Scientist: The target is a nucleoside/nucleotide kinase family protein from Actinomycetes.

Target sequence: MDDLLGRVRDLVTDDGRTIVGICGAPGSGKTTVAKRLASRLTADGVPAVRVPMDGFHLSDDVLRARGLLDVKGAPQTFDAYGFLALLARLRTETDHPVYAPGFERTLEQPIAAAIAVDPGVRVLVTEGNYLLDADDPWPLVREALDEVWFVDLDDDRRRARLVDRHVKFGKSRDEAQAWVDRVDEPNARRVIARRDTADLVIHEG

Starting binder: SEVPFSDSPEAIRKDQREAIARAKKLIAELGAIPPGDLSAEQRVLLRTSINVVILYARELGDEKSLQEVRDFLASQ

Co-folded model of the target and the binder:
Amino acid sequence: MDDLLGRVRDLVTDDGRTIVGICGAPGSGKTTVAKRLASRLTADGVPAVRVPMDGFHLSDDVLRARGLLDVKGAPQTFDAYGFLALLARLRTETDHPVYAPGFERTLEQPIAAAIAVDPGVRVLVTEGNYLLDADDPWPLVREALDEVWFVDLDDDRRRARLVDRHVKFGKSRDEAQAWVDRVDEPNARRVIARRDTADLVIHEG
Amino acid sequence: SEVPFSDSPEAIRKDQREAIARAKKLIAELGAIPPGDLSAEQRVLLRTSINVVILYARELGDEKSLQEVRDFLASQ
């Protein structure tokens, strides 16, 4: 953690916001890394807020209408242009609050205006699967970030965490395994293929 | 470049306890400043520090820290 905190402090400027992206495959622990980073920055006297990419999930009603519910979590199931627009606002609108969406795991839905980014916030930490993705508009999303880090986890451990998470949030173990194999793992392979394009790789030591 | 990072339960709990301890110190220091004398950065640091304590104290089952935050908020 101290090395990561030092790297963020080197990115911080006197008169701007720093936006750090935390990328990783489904089940990689990127949300835990993002939470820990924002909390430790705040605890060290640097006001930091986490803004997850998952707040830009398309709603289940939109996914159903577009025939995409069976692939929820794939790149096309996010409002990537909406996320890009928010990042532009966060960079420039520092004299009033900017409100960002969050994601409620118990509902599996985005929640509008769930996160307040007030004046004086110095660091934003945003985590998401597709922050390194090569397809438009994801490269523009990446350009809006100061750095993007990749959280690397052993694939067997990552898949086991995914199954457990789906069971925790309501799937039977057989349903969870089927979803991981059909949906999460194709998405994970796409994300992992971009690992070496990251500014930093974080691995379990 | 690559950086090692522990996500073991023990490393996470240690980070959480350290963050709580530091955030409580910030709450005490910033809370002693009259509200009109706080800068925008200090106001948001106070709010984000309160959020850190609530988040991690809930995850750890640290009722003492949750009560300390409730008492601080009631005193405002």
């Amino acid at each position: 953690m101290d090395d990561l905190l030092g790297r963020v402090r080197d990115l911080v400027t006197d008169d701007g916001r720093t936006i750090v992206g935390i990328c990783g495959a489904p089940g990689s622990g990127k949300t835990t890394v993002a939470k820990r980073l924002a909390s430790r920055l705040t605890a060290d006297g640097v006001p930091a807020v986490r803004v997850p990419m998952d707040g830009f999930h398309l709603s289940d009603d939109v996914l159903r209408a577009r025939g995409l519910l069976d692939v929820k979590g794939a790149p096309q199931t996010f409002d990537a242009y909406g996320f890009l627009a928010l990042l532009a606002r966060l960079r420039t609108e520092t004299d009033h609050p900017v409100y960002a969406p969050g994601f409620e795991r118990t509902l599996e839905q985005p929640i509008a205006a769930a996160i307040a980014v007030d004046p004086g916030v110095r660091v934003l930490v945003t985590e998401g699967n597709y922050l390194l993705d090569a397809d438009d508009p994801w490269p523009l999303v990446r350009e809006a970030l100061d750095e993007v880090w990749f959280v690397d986890l052993d694939d067997d451990r990552r898949r086991a965490r995914l199954v457990d998470r789906h069971v925790k949030f309501g799937k039977s173990r057989d349903e969870a395994q089927a979803w991981v194999d059909r949906v999460d793992e194709p998405n994970a392979r796409r994300v992992i293929a971009r690992r070496d394009t990251a500014d930093l790789v974080i691995h379990e030591g | 470049s690559e950086v090692p990072f522990s996500d073991s339960p023990e490393a996470i709990r240690k980070d959480q306890r350290e963050a709580i301890a530091r955030a409580k110190k910030l709450i005490a220091e910033l809370g002693a400043i009259p509200p009109g004398d706080l800068s925008a950065e200090q106001r948001v640091l106070l709010r984000t520090s309160i959020n850190v304590v609530i988040l991690y104290a809930r995850e750890l089952g640290d009722e003492k820290s949750l009560q300390e935050v409730r008492d601080f908020l009631a005193s405002q």

All structures and outcomes here come from computation, and none from measurement.

In the first round, what happens when the binder takes leucine 26 to aspartate and arginine 47 to glutamate?

Colleague: The pair is predicted to be severely damaging. Leu26, on the binder's first helix, rests against target Ala43, which aspartate only grazes. On the second helix, Arg47 forms a salt bridge with target Asp118, whereas glutamate puts two negative charges together. Either edit could be responsible.

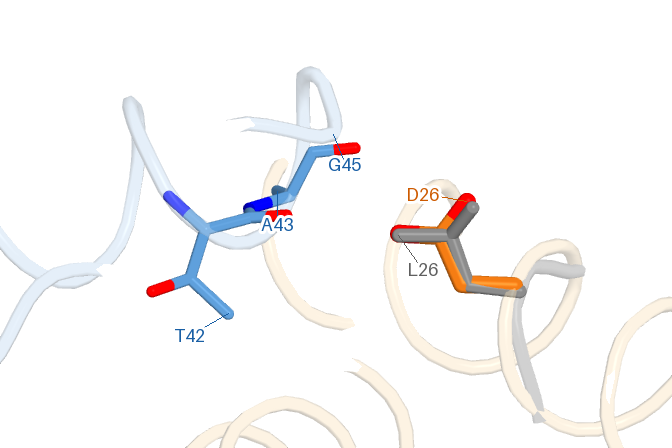
Leucine 26 to aspartate near target Thr42, Ala43 and Gly45, with the old side chain gray, the new one orange and target residues blue. Each close-up shows one of several predicted models, with close polar atoms joined by dashes; the discussion ignores those that don't recur across predictions.

Scientist: What about serine 1 to glutamine?

Colleague: That is predicted to be tolerated, with essentially no change. The binder's first residue keeps its backbone hydrogen bond to target Val201, while the longer side chain hydrogen-bonds to Arg7 and touches Leu200. These additions bring no clear benefit, so the starting design remains the baseline.

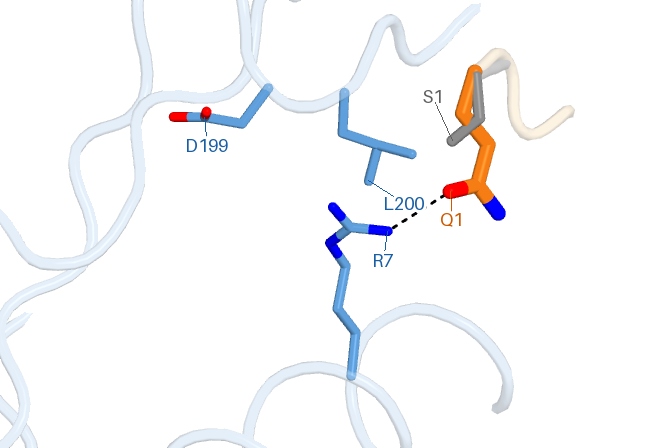
Serine 1 to glutamine beside target Arg7, Asp199 and Leu200.

Scientist: And proline 4 to isoleucine with leucine 55 to phenylalanine?

Colleague: Together they are predicted to be damaging. Position 4, on the binder's strand, brushes target His203 either way, and position 55, on the second helix, loses a faint contact with target Ser39. Binder Glu2 also exchanges packing against Val201 for a hydrogen bond to His203. Such small shifts don't readily explain the decline.

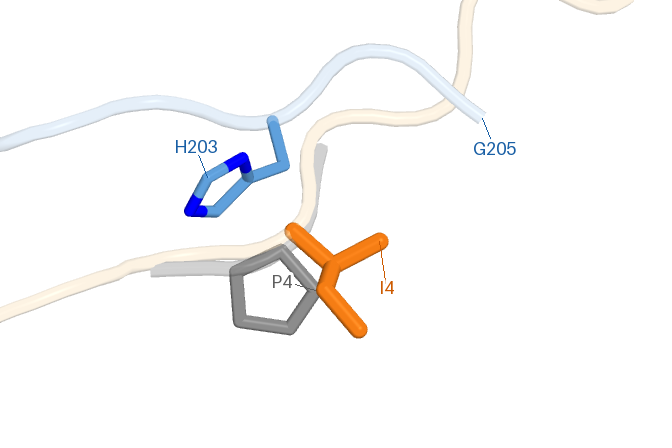
Proline 4 to isoleucine near target His203 and Gly205.

Scientist: How do leucine 26 to methionine and leucine 45 to alanine fare?

Colleague: This round is predicted to be very damaging. Leu45, on the second helix, lies against target Thr42, Gly45 and Pro47, while alanine hardly reaches Thr42. Met26 only skims target Ala43 and its neighbours, and binder Val44 loses target Val121. Thinner packing along both helices is the likely cause.

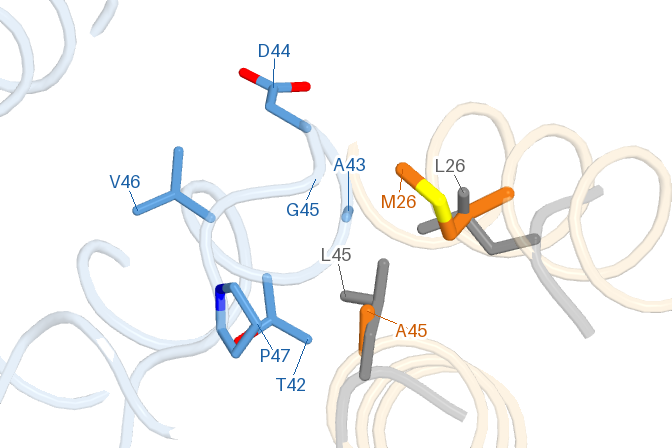
Leucine 45 to alanine and leucine 26 to methionine, with target Thr42 through Pro47.

Scientist: What of glutamate 2 to histidine plus glutamate 41 to aspartate?

Colleague: They are predicted to be strongly damaging. On the strand, His2 hydrogen-bonds to target His203 but gives up the salt bridge to Arg195. On the second helix, Asp41 keeps its charge yet seems too short to reach target Pro47 and Arg122 as glutamate does. New links from binder Tyr56 and Glu59 to target Lys35 don't compensate.

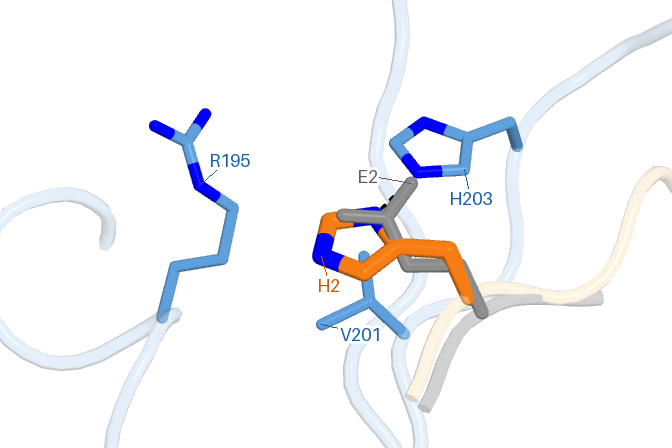
Glutamate 2 to histidine among target Arg195, Val201 and His203.

Scientist: Suppose the edits are alanine 19 to leucine, alanine 23 to tyrosine and glutamate 41 to leucine.

Colleague: That combination is predicted to be severely damaging, and the binder cannot be placed reliably. In the baseline, both first-helix alanines sit close to target Ala43, so much larger groups might crowd it. Leu41 also cannot form a salt bridge with target Arg122. Their separate effects are unknown.

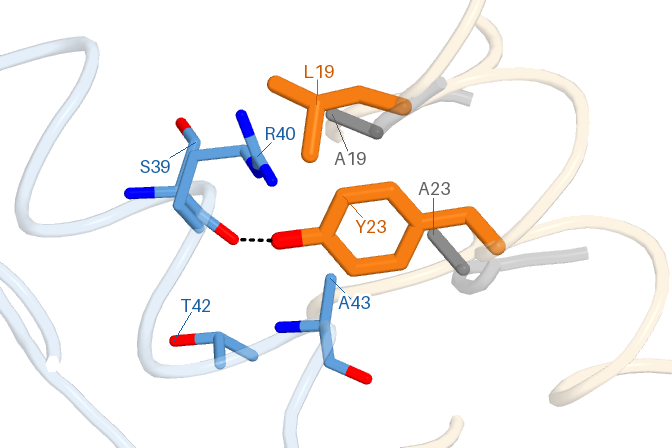
Alanine 23 to tyrosine and alanine 19 to leucine, with target Ser39, Arg40, Thr42 and Ala43.

Scientist: And phenylalanine 5 to glutamine alone?

Colleague: It is predicted to be highly damaging, leaving no dependable bound arrangement. Phe5 reaches from the strand into a largely nonpolar patch formed by target Met1, Leu4, Val33, Arg36 and Ile202. A polar amide probably cannot replace that hydrophobic anchor.

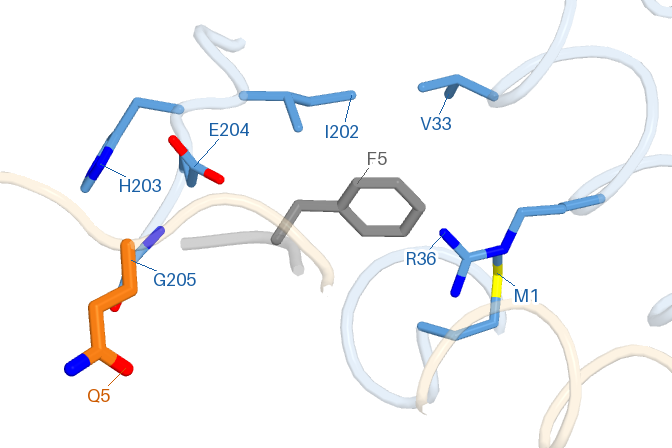
Phenylalanine 5 to glutamine, overlaid on the earlier design's pose, near target Met1, Val33, Arg36 and Ile202.

Scientist: How about phenylalanine 5 to valine with leucine 26 to proline?

Colleague: This too is predicted to be highly damaging, and the binder's position is again uncertain. Valine is hydrophobic but may be too short to fill the patch. Proline could distort the first helix where Leu26 meets target Ala43.

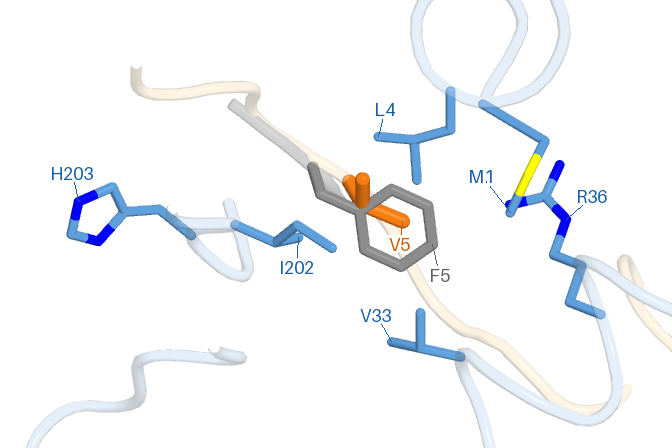
Phenylalanine 5 to valine, with target Met1, Leu4, Val33, Arg36 and Ile202.

Scientist: What comes of aspartate 7 to phenylalanine and arginine 47 to lysine?

Colleague: The pair is predicted to be advantageous and becomes the baseline. Asp7, in the loop after the strand, forms salt bridges with target Arg157 and Arg161 but sits near the negative Glu204. Phe7 instead lies against target Gly29, Val33 and Glu204, while Lys47 preserves the bridge to Asp118. Replacing repulsion with packing plausibly helps, though neither edit is tested alone.

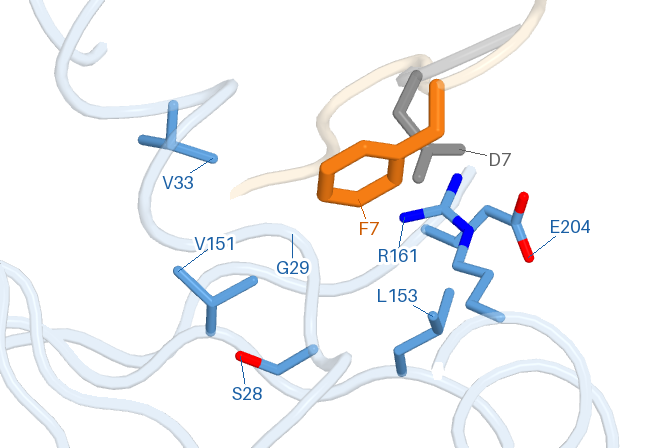
Aspartate 7 to phenylalanine near target Gly29, Val33, Arg161 and Glu204.

Scientist: On that baseline, what does alanine 19 to valine do?

Colleague: Valine is predicted to be advantageous and is carried forward. Alanine scarcely reaches target Arg40 and Ala43, whereas valine settles against both and Ser39, although binder Arg22 loses its contact with Ala43. A modest increase in size appears to fill a gap. The earlier leucine came with other edits, so it sets no firm size limit.

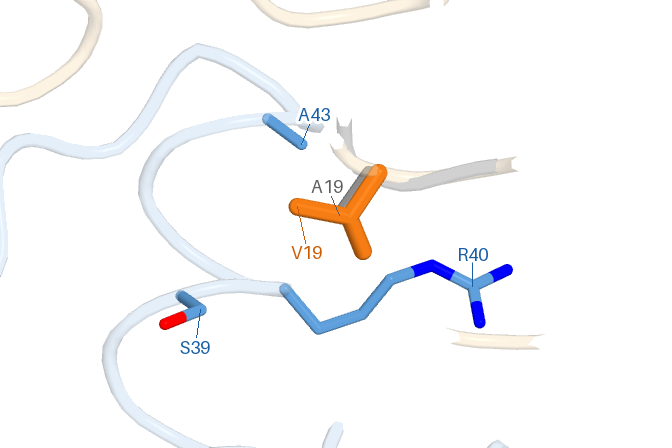
Alanine 19 to valine beside target Ser39, Arg40 and Ala43.

Scientist: Next come glutamate 2 to lysine, aspartate 15 to serine and leucine 45 to isoleucine.

Colleague: These are predicted to be very damaging. Lys2 forfeits the bridge to target Arg195. On the first helix, Asp15 pairs with target Arg36 and Arg40, but serine offers only a hydrogen bond to Arg36. Ile45 retains target Gly45 and Pro47 while losing Thr42. Removing acidic partners for the target's arginines may be much of the cost.

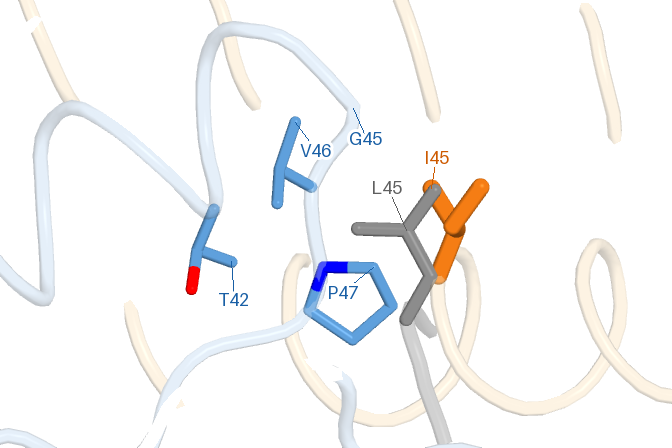
Leucine 45 to isoleucine, with target Thr42, Gly45, Val46 and Pro47.

Scientist: What about valine 3 to asparagine and glutamate 41 to tryptophan?

Colleague: The result is predicted to be severely damaging. Val3 nestles against target Leu4 and Leu200 while its backbone pairs with Val201 and His203. Those contacts disappear, as do backbone bonds from binder Ser1 and Phe5, suggesting that the strand peels away. Trp41 still touches target Pro47 and Arg122, but without the salt bridge.

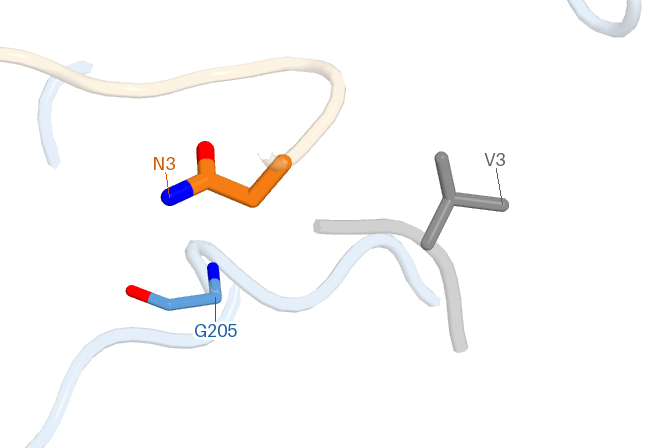
Valine 3 to asparagine near target Gly205, with the old binder superimposed on the new pose.

Scientist: And phenylalanine 7 to methionine, isoleucine 12 to lysine and arginine 22 to glutamate?

Colleague: That set is predicted to be strongly damaging. Met7 makes only glancing contact with the surface the ring covers. On the first helix, Lys12 loses isoleucine's packing against target Arg36 and brings a like charge. Glu22 touches target Ala43 but cannot keep arginine's bridge to Asp44. Each loss could contribute.

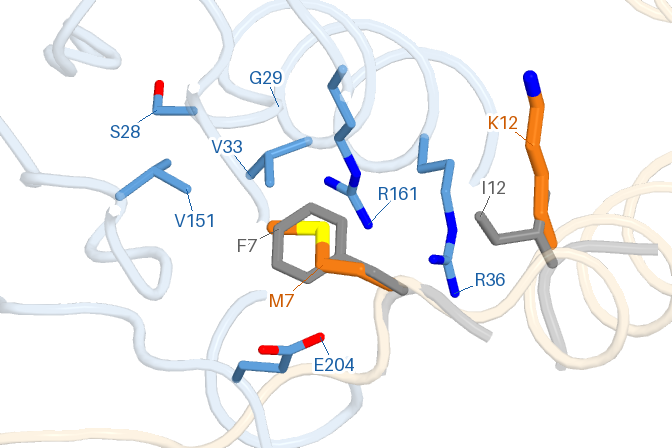
Phenylalanine 7 to methionine and isoleucine 12 to lysine, near target Gly29, Val33, Arg36 and Glu204.

Scientist: How does a round of phenylalanine 5 to leucine, aspartate 15 to glutamate and valine 44 to alanine turn out?

Colleague: It is predicted to be advantageous, and all three edits enter the baseline. Leu5 loses target Leu4 but keeps the rest of the patch and its backbone bonds, so an aromatic ring seems unnecessary. Glu15 bridges to target Arg36 and leans on Arg40. Ala44 still meets target Pro47, Gly120 and Val121, and nearby binder Thr48 gains packing and a hydrogen bond with Thr42. The smaller residue may let the second helix seat better, but no single edit can take the credit.

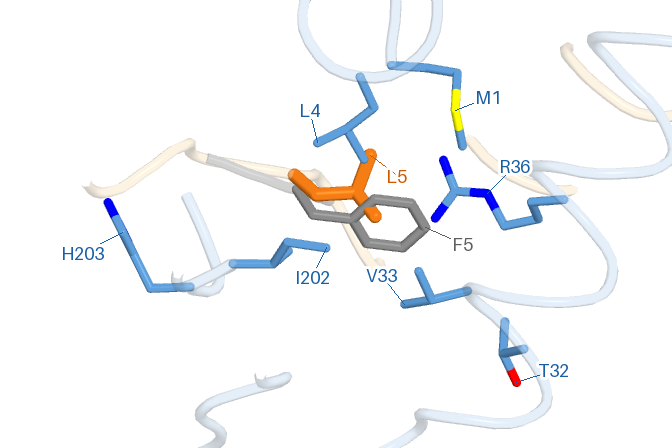
Phenylalanine 5 to leucine among target Met1, Leu4, Val33, Arg36 and Ile202.

Scientist: What follows from serine 1 to tyrosine, valine 3 to histidine and leucine 5 to asparagine?

Colleague: They are predicted to be damaging. Tyr1 reaches target Asp3 and Leu200, and His3 still touches Leu4, but Asn5 leaves the hydrophobic patch. All three positions lose their backbone hydrogen bonds to the target, which the new side-chain contacts apparently cannot replace.

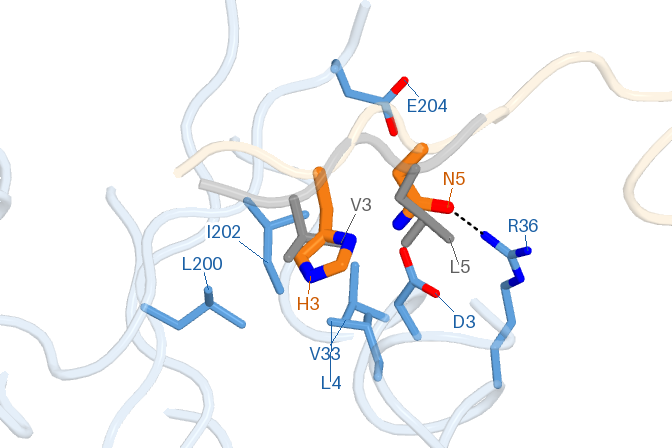
Leucine 5 to asparagine and valine 3 to histidine, with target Leu4, Val33, Leu200 and Ile202.

Scientist: And glutamate 2 to arginine, phenylalanine 7 to tyrosine and leucine 45 to isoleucine?

Colleague: These are predicted to be tolerated, about level with the baseline, which stays. Arg2 sits near the like-charged target Arg195 but finds a salt bridge with Asp152. Tyr7 trades target Val33 for Leu153 and hydrogen-bonds to the Asp152 backbone. Ile45 again loses target Thr42, and binder Thr48 loses its hydrogen bond there. Gains may offset losses, so neither a positive residue at 2 nor isoleucine at 45 is necessarily harmful.

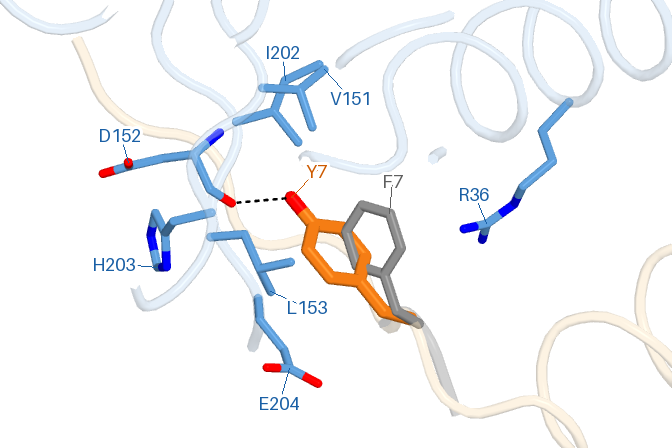
Phenylalanine 7 to tyrosine near target Asp152, Leu153 and Glu204.

Scientist: Which design is best overall?

Colleague: The baseline carrying Leu5, Phe7, Glu15, Val19, Ala44 and Lys47. It is predicted to be far better than the start, with a confidently modelled interface.

Its sequence: SEVPLSFSPEAIRKEQREVIARAKKLIAELGAIPPGDLSAEQRALLKTSINVVILYARELGDEKSLQEVRDFLASQ

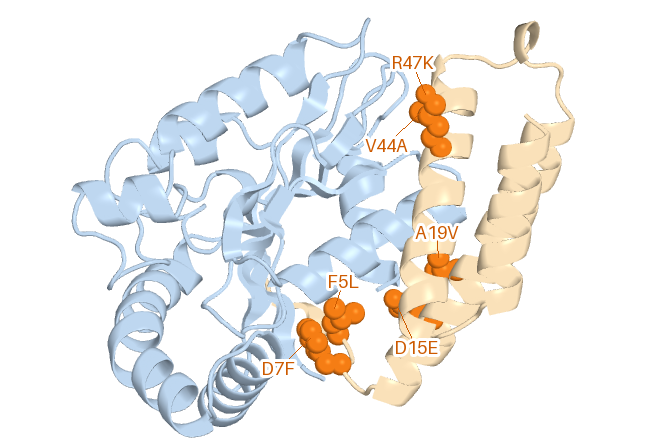
The whole final complex, with the target pale blue, the binder pale orange and side chains that differ from the start as orange spheres.

Scientist: So what does this target want from a binder?

Colleague: The predictions favor a short strand paired with the backbone of target Val201 and His203, with valine at binder position 3 and a substantial hydrophobic residue, leucine or phenylalanine, at 5. An aromatic ring suits position 7, beside target Glu204.

On the first helix, they favor Ile12 and an acid at 15 against target Arg36, valine at 19 and leucine at 26 against Ala43, and Arg22 opposite Asp44. On the second, they favor glutamate at 41 reaching target Arg122, a small nonpolar residue at 44 and a larger one at 45 over Pro47, and a positive charge at 47 facing Asp118.

Most of these preferences come from combined edits, and the cleanest evidence is at positions 5 and 19. The predictions argue against polar side chains at 3 and 5, shrinking position 45 to alanine, and breaking salt bridges without supplying compensating contacts.